# Side-chain changes in an antibody Fv directed at an OmpA-like domain

The target is an OmpA-like domain-containing protein from Betaproteobacteria.

Target sequence: MSLTIQFDFDSSKVSASSASQLDQLAKALKSDDLSPLSFRVEGHTDAKGSAEYNLNLSQARADAVKKHLQRLGVTASRLETEGMGDKDPANAADKFAAENRRVRIVTLNRP

Starting Fv, numbered sequentially along each chain: VH: QVQLVQSGAEVKKPGSSVKVSCKASGYTDDIYAISWVRQAPGQGLEYLGYIVDLFFVLNYNEKFKGRVTITADKSTSTAYMELSSLRSEDTAVYYCARSDLLQPRPKAGMVWGQGTMVTVSS VL: DVVMTQSPLSLPVTLGQPASISCRSSQSLLNRDGFQMLNWFQQRPGQSPRRLIYKASNRVSGVPDRFSGSGSGTDFTLKISRVEAEDVGVYYCMQSVQFQRTFGQGTKLEIK

Co-folded model of the target and the binder:
Amino acid sequence: MSLTIQFDFDSSKVSASSASQLDQLAKALKSDDLSPLSFRVEGHTDAKGSAEYNLNLSQARADAVKKHLQRLGVTASRLETEGMGDKDPANAADKFAAENRRVRIVTLNRP
Amino acid sequence: QVQLVQSGAEVKKPGSSVKVSCKASGYTDDIYAISWVRQAPGQGLEYLGYIVDLFFVLNYNEKFKGRVTITADKSTSTAYMELSSLRSEDTAVYYCARSDLLQPRPKAGMVWGQGTMVTVSS
Amino acid sequence: DVVMTQSPLSLPVTLGQPASISCRSSQSLLNRDGFQMLNWFQQRPGQSPRRLIYKASNRVSGVPDRFSGSGSGTDFTLKISRVEAEDVGVYYCMQSVQFQRTFGQGTKLEIK
Repeated sequence: MSLTIQFDFDSSKVSASSASQLDQLAKALKSDDLSPLSFRVEGHTDAKGSAEYNLNLSQARADAVKKHLQRLGVTASRLETEGMGDKDPANAADKFAAENRRVRIVTLNRP
Repeated sequence: QVQLVQSGAEVKKPGSSVKVSCKASGYTDDIYAISWVRQAPGQGLEYLGYIVDLFFVLNYNEKFKGRVTITADKSTSTAYMELSSLRSEDTAVYYCARSDLLQPRPKAGMVWGQGTMVTVSS
Repeated sequence: DVVMTQSPLSLPVTLGQPASISCRSSQSLLNRDGFQMLNWFQQRPGQSPRRLIYKASNRVSGVPDRFSGSGSGTDFTLKISRVEAEDVGVYYCMQSVQFQRTFGQGTKLEIK
């Protein structure tokens, strides 16, 4: 299960509309109902560019989302970032599609 | 003034599936969770899982091992719980319950639906 | 799974007298933020449950102050200072320290 934040081409900047989504997410993550959960923040790119460049960009996207949530009071130990590069497209039929440029927030199972 | 209205009672055969709906009436702009709890006849409460305002669908109870699917449709303010591969021990009243997430103390506490009796019989 | 054990399972009480219900967990309910994640629910005959207490000792708005919760770690108590006729029903504890939430067996409170 996940939440998706969209990004512009070649950017790791959290837009104003994405910031609004993250504000709502931060409120939910701070609630008692979600307090037992931790999350992986996965960065993703489309297929344009080298694999190495895309790994770095995807990591920067994940880090930007984590920093935003931390500023809103989400405890850092609840958030793990990972850049996935272009290896897991949202649109497998079109690896260059804009919807591949995203951050996914995925629930972790922790012992 | 939120009220939760659940779908009607169902009688099902073993091995089939049931999908219970939980429609919220009344307006709120708060972030909320819909929890699902069941109660077998004459027995206690058992937690199934919950969904948060279409952000996350969380199925917490390992006992069901992927048989429970919790979904929602925000446009109709309706949450759903589907239980597959039904067994006779799944006979129970199924409740949905709503809590607001924005406050450390819920305003009116948790709001519960009326319950949906699901009977699984051969 | 965290096992929640209530006692007693049946609790006959005289009107106006105090009542006490115990809940014991198989693991500590202390979360990473320092809160005791123990909830108490009441289910009156023929009705849906309602939450009375969260975080071990915090009363939900609208719950009468004759209800109080206490405890920490693995041992928790719900007290009713003066039982009224409307308090008849089944009381459940539930832990929310883990994502797999679990209830106690319930305690049936009856008026003698």

All structures and changes in binding described here are predictions, not measurements.

## VL Asn31Gln

VL Asn31, in CDR-L1, only grazes target Ser35, and glutamine lengthens it by a methylene group. The change is computed to be strongly unfavorable. The mutant cannot be placed reliably on the target, and the faint original contact does not explain so large a loss. The starting design remains the template.

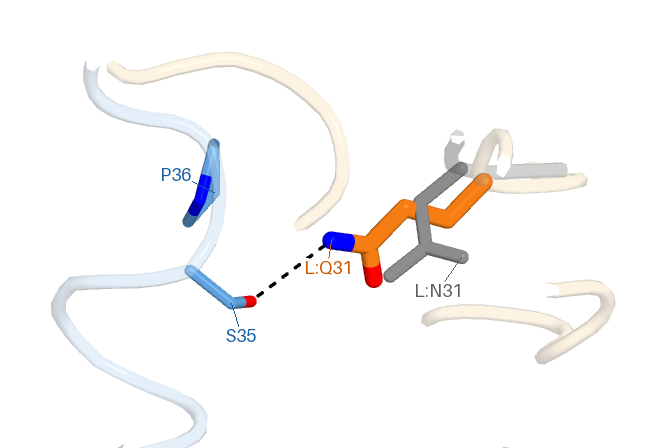
VL Asn31Gln near target Ser35 and Pro36, with the old side chain in gray, the new one in orange and target residues in blue. Only one of the repeated predictions is pictured each time, with dashes for its possible hydrogen bonds; some don't hold up in repeat predictions, and the text doesn't count them.

## VH Pro104Lys

Lysine replaces VH Pro104, a CDR-H3 residue with no persistent target contact. Predicted binding is essentially unchanged. The lysine also fails to engage the target, which probably accounts for the indifference, and the template keeps proline.

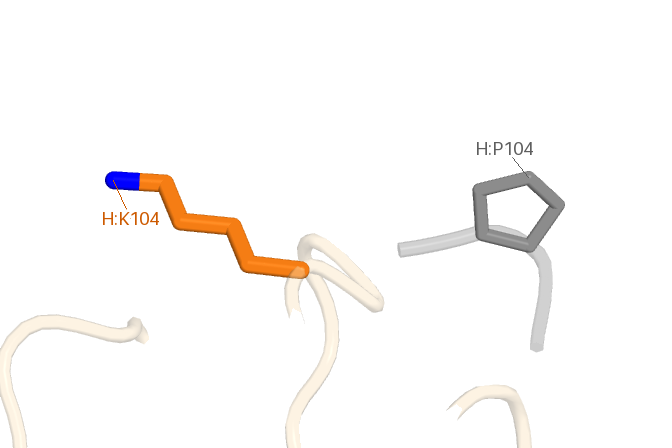
VH Pro104Lys, with the old binder overlaid on the new pose and no target residue near enough to draw.

## VH Ile31Trp

VH Ile31, in CDR-H1, rests against Gln24 in a target helix. Changing it to tryptophan gives a large predicted gain, and this mutant becomes the template.

The indole ring retains the contact with target Gln24 and also reaches helical Leu25 and Ala28 and the strand residue Leu3. Covering this largely nonpolar patch is the likely benefit, although the whole pose shifts as well. VH Ala33 now meets target Asp33, while VH Phe55 touches target Ala28 and makes a backbone hydrogen bond to target Thr107. VH Leu101 and Leu102 lose contact with target Ser31 and Lys27, respectively.

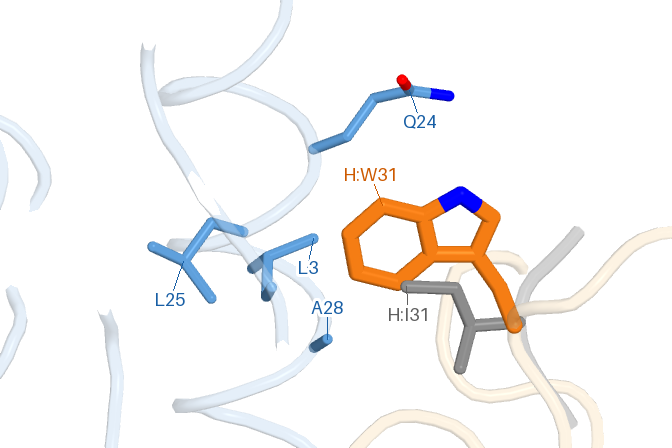
VH Ile31Trp with target Leu3, Gln24, Leu25 and Ala28, the old binder overlaid on the new pose.

## VH Ala33Ser

Serine adds a hydroxyl to VH Ala33, which lies in CDR-H1 against the target loop residue Asp33. The mutant is a poorer predicted binder, so alanine stays.

Serine keeps the packing and hydrogen-bonds to target Asp33, but VH Ser99 loses its own bond to that residue. VH Phe55 also gives up its links to target Ala28 and Thr107. The new hydrogen bond seems merely to replace an existing one while disturbing other contacts.

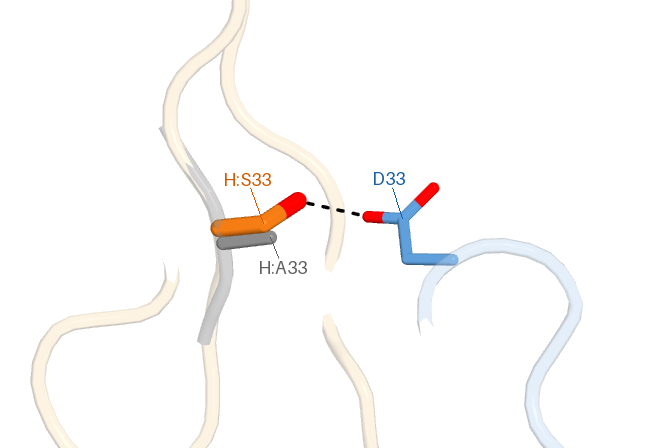
VH Ala33Ser beside target Asp33.

## VL Asp33Ser

VL Asp33, in CDR-L1, hydrogen-bonds to target Thr75. With the shorter, neutral serine in its place, predicted binding is much weaker. No dependable model of the complex emerges, so one can only infer that a hydroxyl lacks the reach or charge needed here. The template retains aspartate.

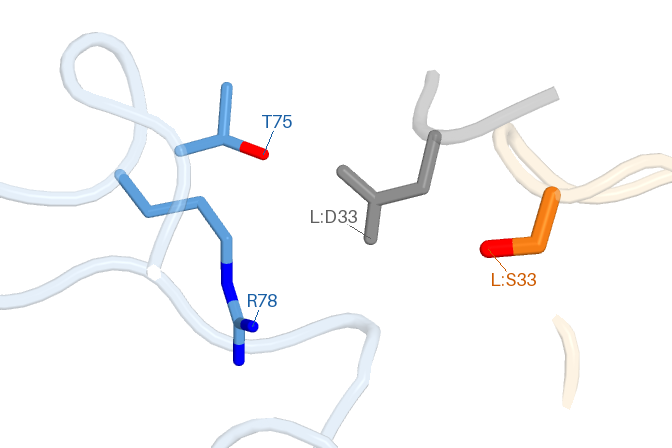
VL Asp33Ser with target Thr75 and Arg78.

## VL Phe99Gln

In CDR-L3, VL Phe99 contacts target Leu37 and the terminal Pro111. Its replacement by glutamine is computed to be favorable and is carried into the template.

Glutamine lies along target Pro36 and Leu37. Elsewhere, VH Phe55 trades its contact with target Ala28 and its backbone bond to Thr107 for packing against target Ser2, Ile105 and Thr107, and VL Lys55 loses its packing with target Asp32. A slimmer, flexible side chain may let the Fv settle more closely against the target's strands.

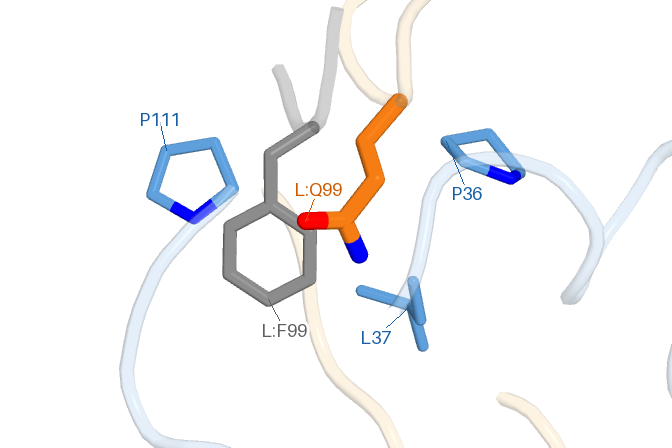
VL Phe99Gln with target Pro36, Leu37 and Pro111.

## VL Asp33Leu

In the new template, VL Asp33 hydrogen-bonds to the backbone of target Thr75 and forms a salt bridge with target Arg78. Leucine is similarly branched but nonpolar. The result is a large predicted loss, and the change is dropped. The mutant's binding orientation is uncertain, but leucine can supply neither polar interaction, suggesting that shape alone is insufficient.

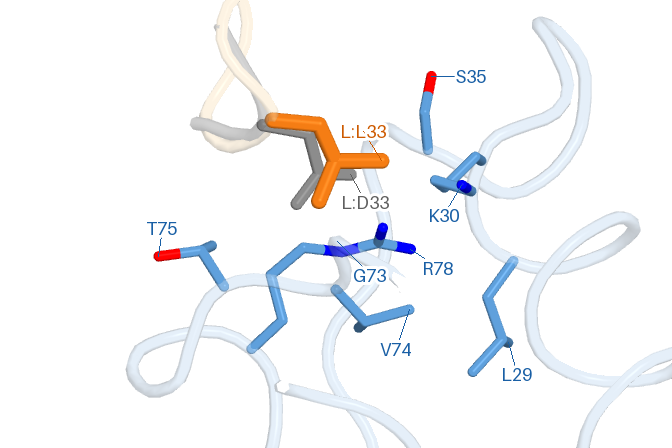
VL Asp33Leu overlaid on the template's pose, with nearby target residues including Lys30, Thr75 and Arg78.

## VL Asp33Trp

The same aspartate, with its bonds to target Thr75 and Arg78, is changed to tryptophan. This mutant is a far poorer predicted binder and is set aside.

The ring leans on target Thr75 without replacing either bond, and neighboring VL Arg32 loses its hydrogen bond to the backbone of target Pro36. Gains elsewhere, including a salt bridge from VL Lys55 to target Asp32, apparently cannot offset the missing carboxylate.

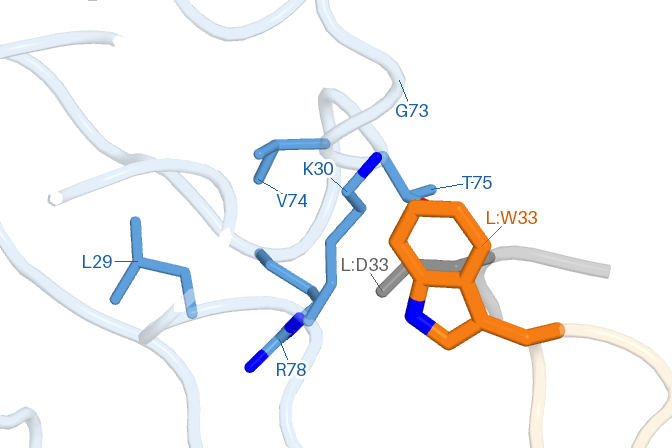
VL Asp33Trp among target residues including Val74, Thr75 and Arg78.

## VH Tyr50Met

VH Tyr50, in CDR-H2, sits against target Asp33 and hydrogen-bonds to its backbone. Methionine here makes predicted binding much weaker, and tyrosine is retained.

Methionine only brushes target Asp33 and Leu34. Contacts also disappear between VH Trp31 and target Leu3, VH Ala33 and target Asp33, and VH Phe55 and target Phe39. The rigid ring and its hydroxyl probably help hold VH in register with the target.

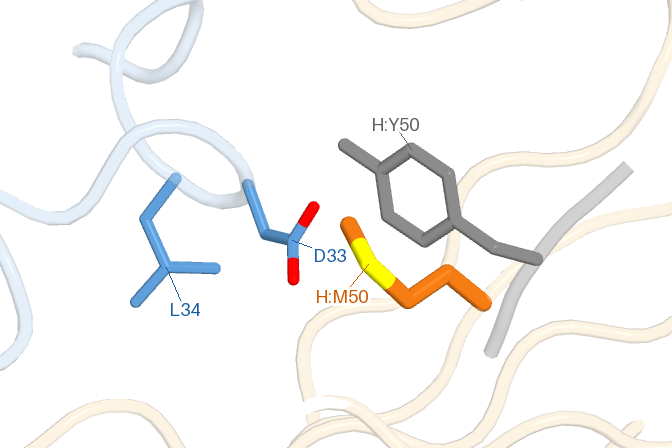
VH Tyr50Met with target Asp33 and Leu34.

## VH Tyr50Phe

Phenylalanine preserves the ring of VH Tyr50 but removes the hydroxyl that bonds to the backbone of target Asp33. The change is computed to be unfavorable, though less so than methionine, and is not kept.

The ring now makes only marginal contact with target Asp33, and VH Phe55 moves from target Ser2, Phe39 and Ile105 to Ala28. The comparison suggests that the hydroxyl matters in its own right.

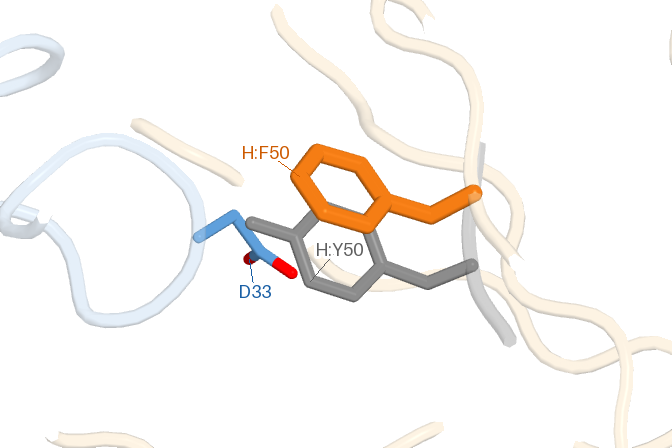
VH Tyr50Phe beside target Asp33.

## VH Pro106Glu

VH Pro106, in CDR-H3, has no lasting contact with the target. Changing it to glutamate brings a predicted gain, and the mutant becomes the template.

Glutamate makes no steady contact either, but VL Phe35 now meets target Lys30, and VL Arg101 meets target Asp32. Altered loop flexibility or charge may act indirectly, although the contacts do not establish how.

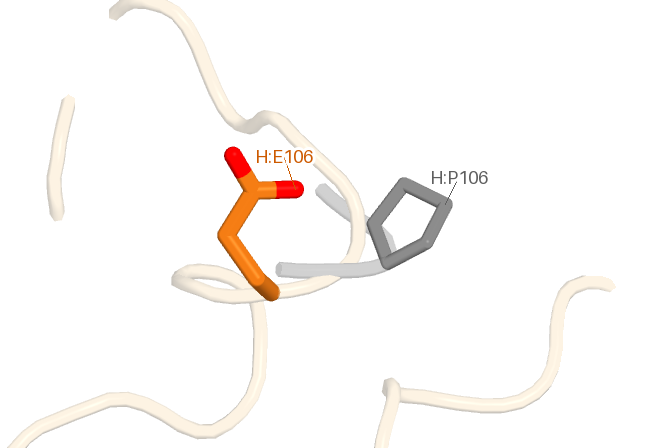
VH Pro106Glu, with the old binder overlaid on the new pose and no target residue within drawing range.

## VH Tyr50Trp

Tryptophan puts a larger ring where VH Tyr50 touches target Asp33 and bonds to its backbone. Predicted binding is weaker, so the template is unchanged.

The indole contacts target Asp33 and Leu34 but does not reproduce the hydrogen bond. VH Ala33 also leaves target Asp33, and VL Asp33 loses its bond to the backbone of target Thr75. As with methionine and phenylalanine, the missing hydroxyl is a plausible cause.

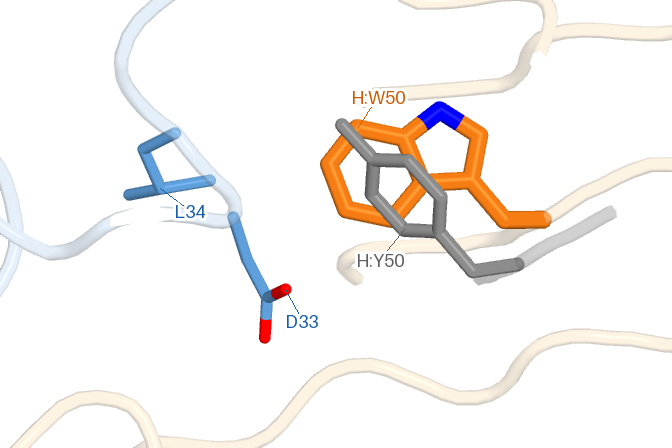
VH Tyr50Trp with target Asp33 and Leu34.

## VL Val97Ile

VL Val97, in CDR-L3, skims target Pro36 and is enlarged to isoleucine. The change is computed to be roughly neutral. Isoleucine comes into equally slight contact, probably burying little extra surface, and valine stays.

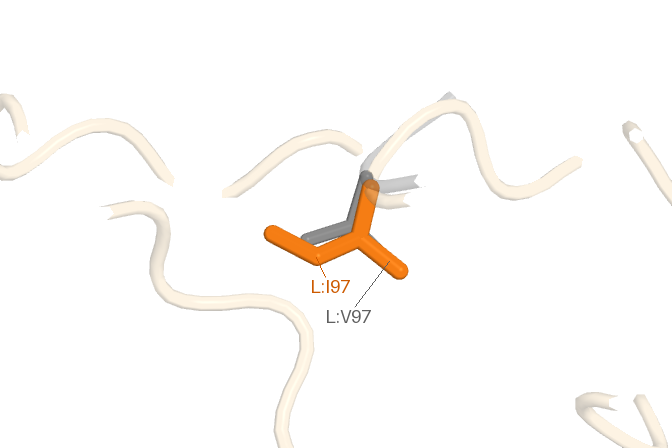
VL Val97Ile, with no target residue close enough to be shown.

## VL Arg32Lys

VL Arg32, in CDR-L1, hydrogen-bonds to target Ser38 and to the backbone of target Pro36 and Leu37. It also lies against target Arg78, bringing like charges together. Lysine leaves predicted binding about the same, and the template keeps arginine.

Lysine still touches target Arg78 but has neither the hydrogen bonds nor the close approach of charges. Lost bonding and reduced repulsion may roughly cancel.

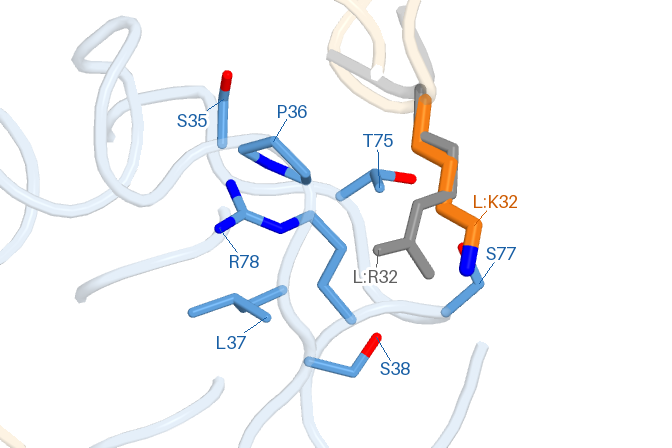
VL Arg32Lys with target residues including Pro36, Leu37, Ser38 and Arg78.

## VL Asp33Glu

Glutamate lengthens VL Asp33, the partner of target Arg78 and the Thr75 backbone, while preserving its charge. There is no clear predicted gain or loss, and aspartate remains.

Glutamate keeps both interactions, adds a hydrogen bond to target Thr75 and lies against target Lys30 and Arg78, while VL Arg101 loses its packing with target Asp32. Set beside serine, leucine and tryptophan, this result points to the carboxylate as the important feature.

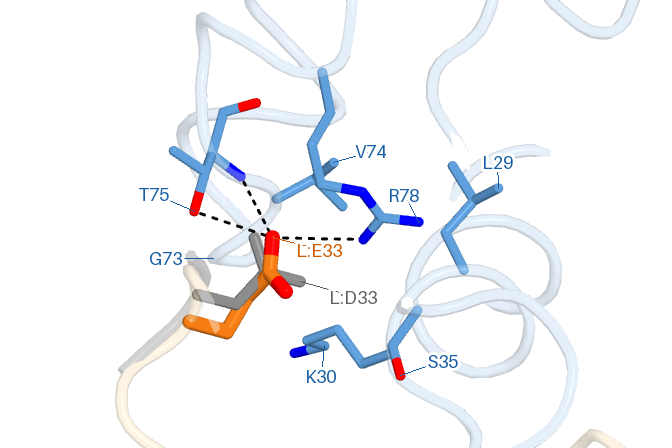
VL Asp33Glu among target residues including Lys30, Thr75 and Arg78.

## VH Phe55Tyr

VH Phe55, in CDR-H2, occupies a mostly hydrophobic pocket formed by target Ser2, Leu3, Leu25, Leu34, Phe39, Ile105 and Thr107. Tyrosine adds a hydroxyl at the ring's tip. The predicted loss is large, and phenylalanine is kept.

Tyrosine makes only glancing contact with target Met1 and Leu3. VH Trp31 loses target Gln24, and VH Ala33 and Tyr50 lose their packing against target Asp33. The pocket probably lacks either room or a bonding partner for the hydroxyl.

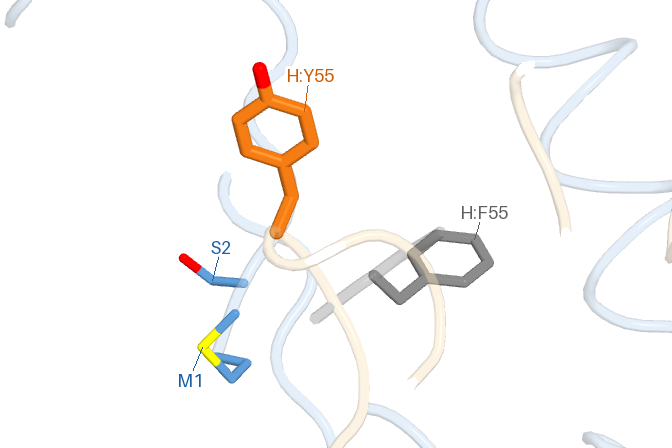
VH Phe55Tyr with target Met1 and Ser2, the old binder overlaid on the new pose.

## VH Ile31Trp/Pro106Glu with VL Phe99Gln

The best design of the series combines these three changes. It is a far better predicted binder than the start, and its interface is modelled with confidence.

Final Fv: VH: QVQLVQSGAEVKKPGSSVKVSCKASGYTDDWYAISWVRQAPGQGLEYLGYIVDLFFVLNYNEKFKGRVTITADKSTSTAYMELSSLRSEDTAVYYCARSDLLQPREKAGMVWGQGTMVTVSS VL: DVVMTQSPLSLPVTLGQPASISCRSSQSLLNRDGFQMLNWFQQRPGQSPRRLIYKASNRVSGVPDRFSGSGSGTDFTLKISRVEAEDVGVYYCMQSVQQQRTFGQGTKLEIK

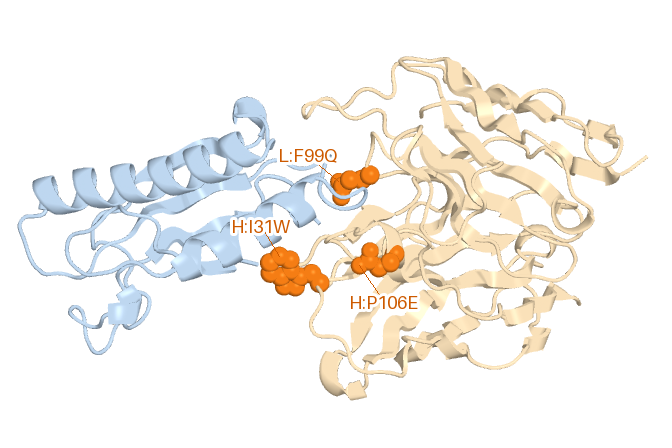
The final complex, with the target in pale blue, the Fv in pale orange and the side chains from VH Ile31Trp/Pro106Glu and VL Phe99Gln as orange spheres.

## What the target wants from a binder

The predictions favor aromatic side chains on the nonpolar surface where the target's helix and strands meet. VH Trp31 covers target Leu3, Leu25 and Ala28, and VH Phe55 fills the adjoining pocket, where tyrosine is best avoided.

The target's loops call for well-placed polar groups. Tyrosine is preferred at VH 50 for its bond to the backbone of target Asp33, with alanine rather than serine nearby at VH 33. At VL 33, either aspartate or glutamate suits target Thr75 and Arg78, whereas every neutral replacement tried brings a large predicted loss. In the final model, VL Arg51 and Arg101 also form salt bridges with target Asp32 and Asp33, respectively, although no mutant tests them.

Elsewhere, the predictions favor glutamine over phenylalanine at VL 99 and, for less clear reasons, glutamate over proline at VH 106 and asparagine over glutamine at VL 31. VH 104, VL 32 and VL 97 tolerate the changes tried. Extra bulk or a new hydrogen bond is disfavored where it displaces the existing bonds to target Asp33, Thr75 or Arg78.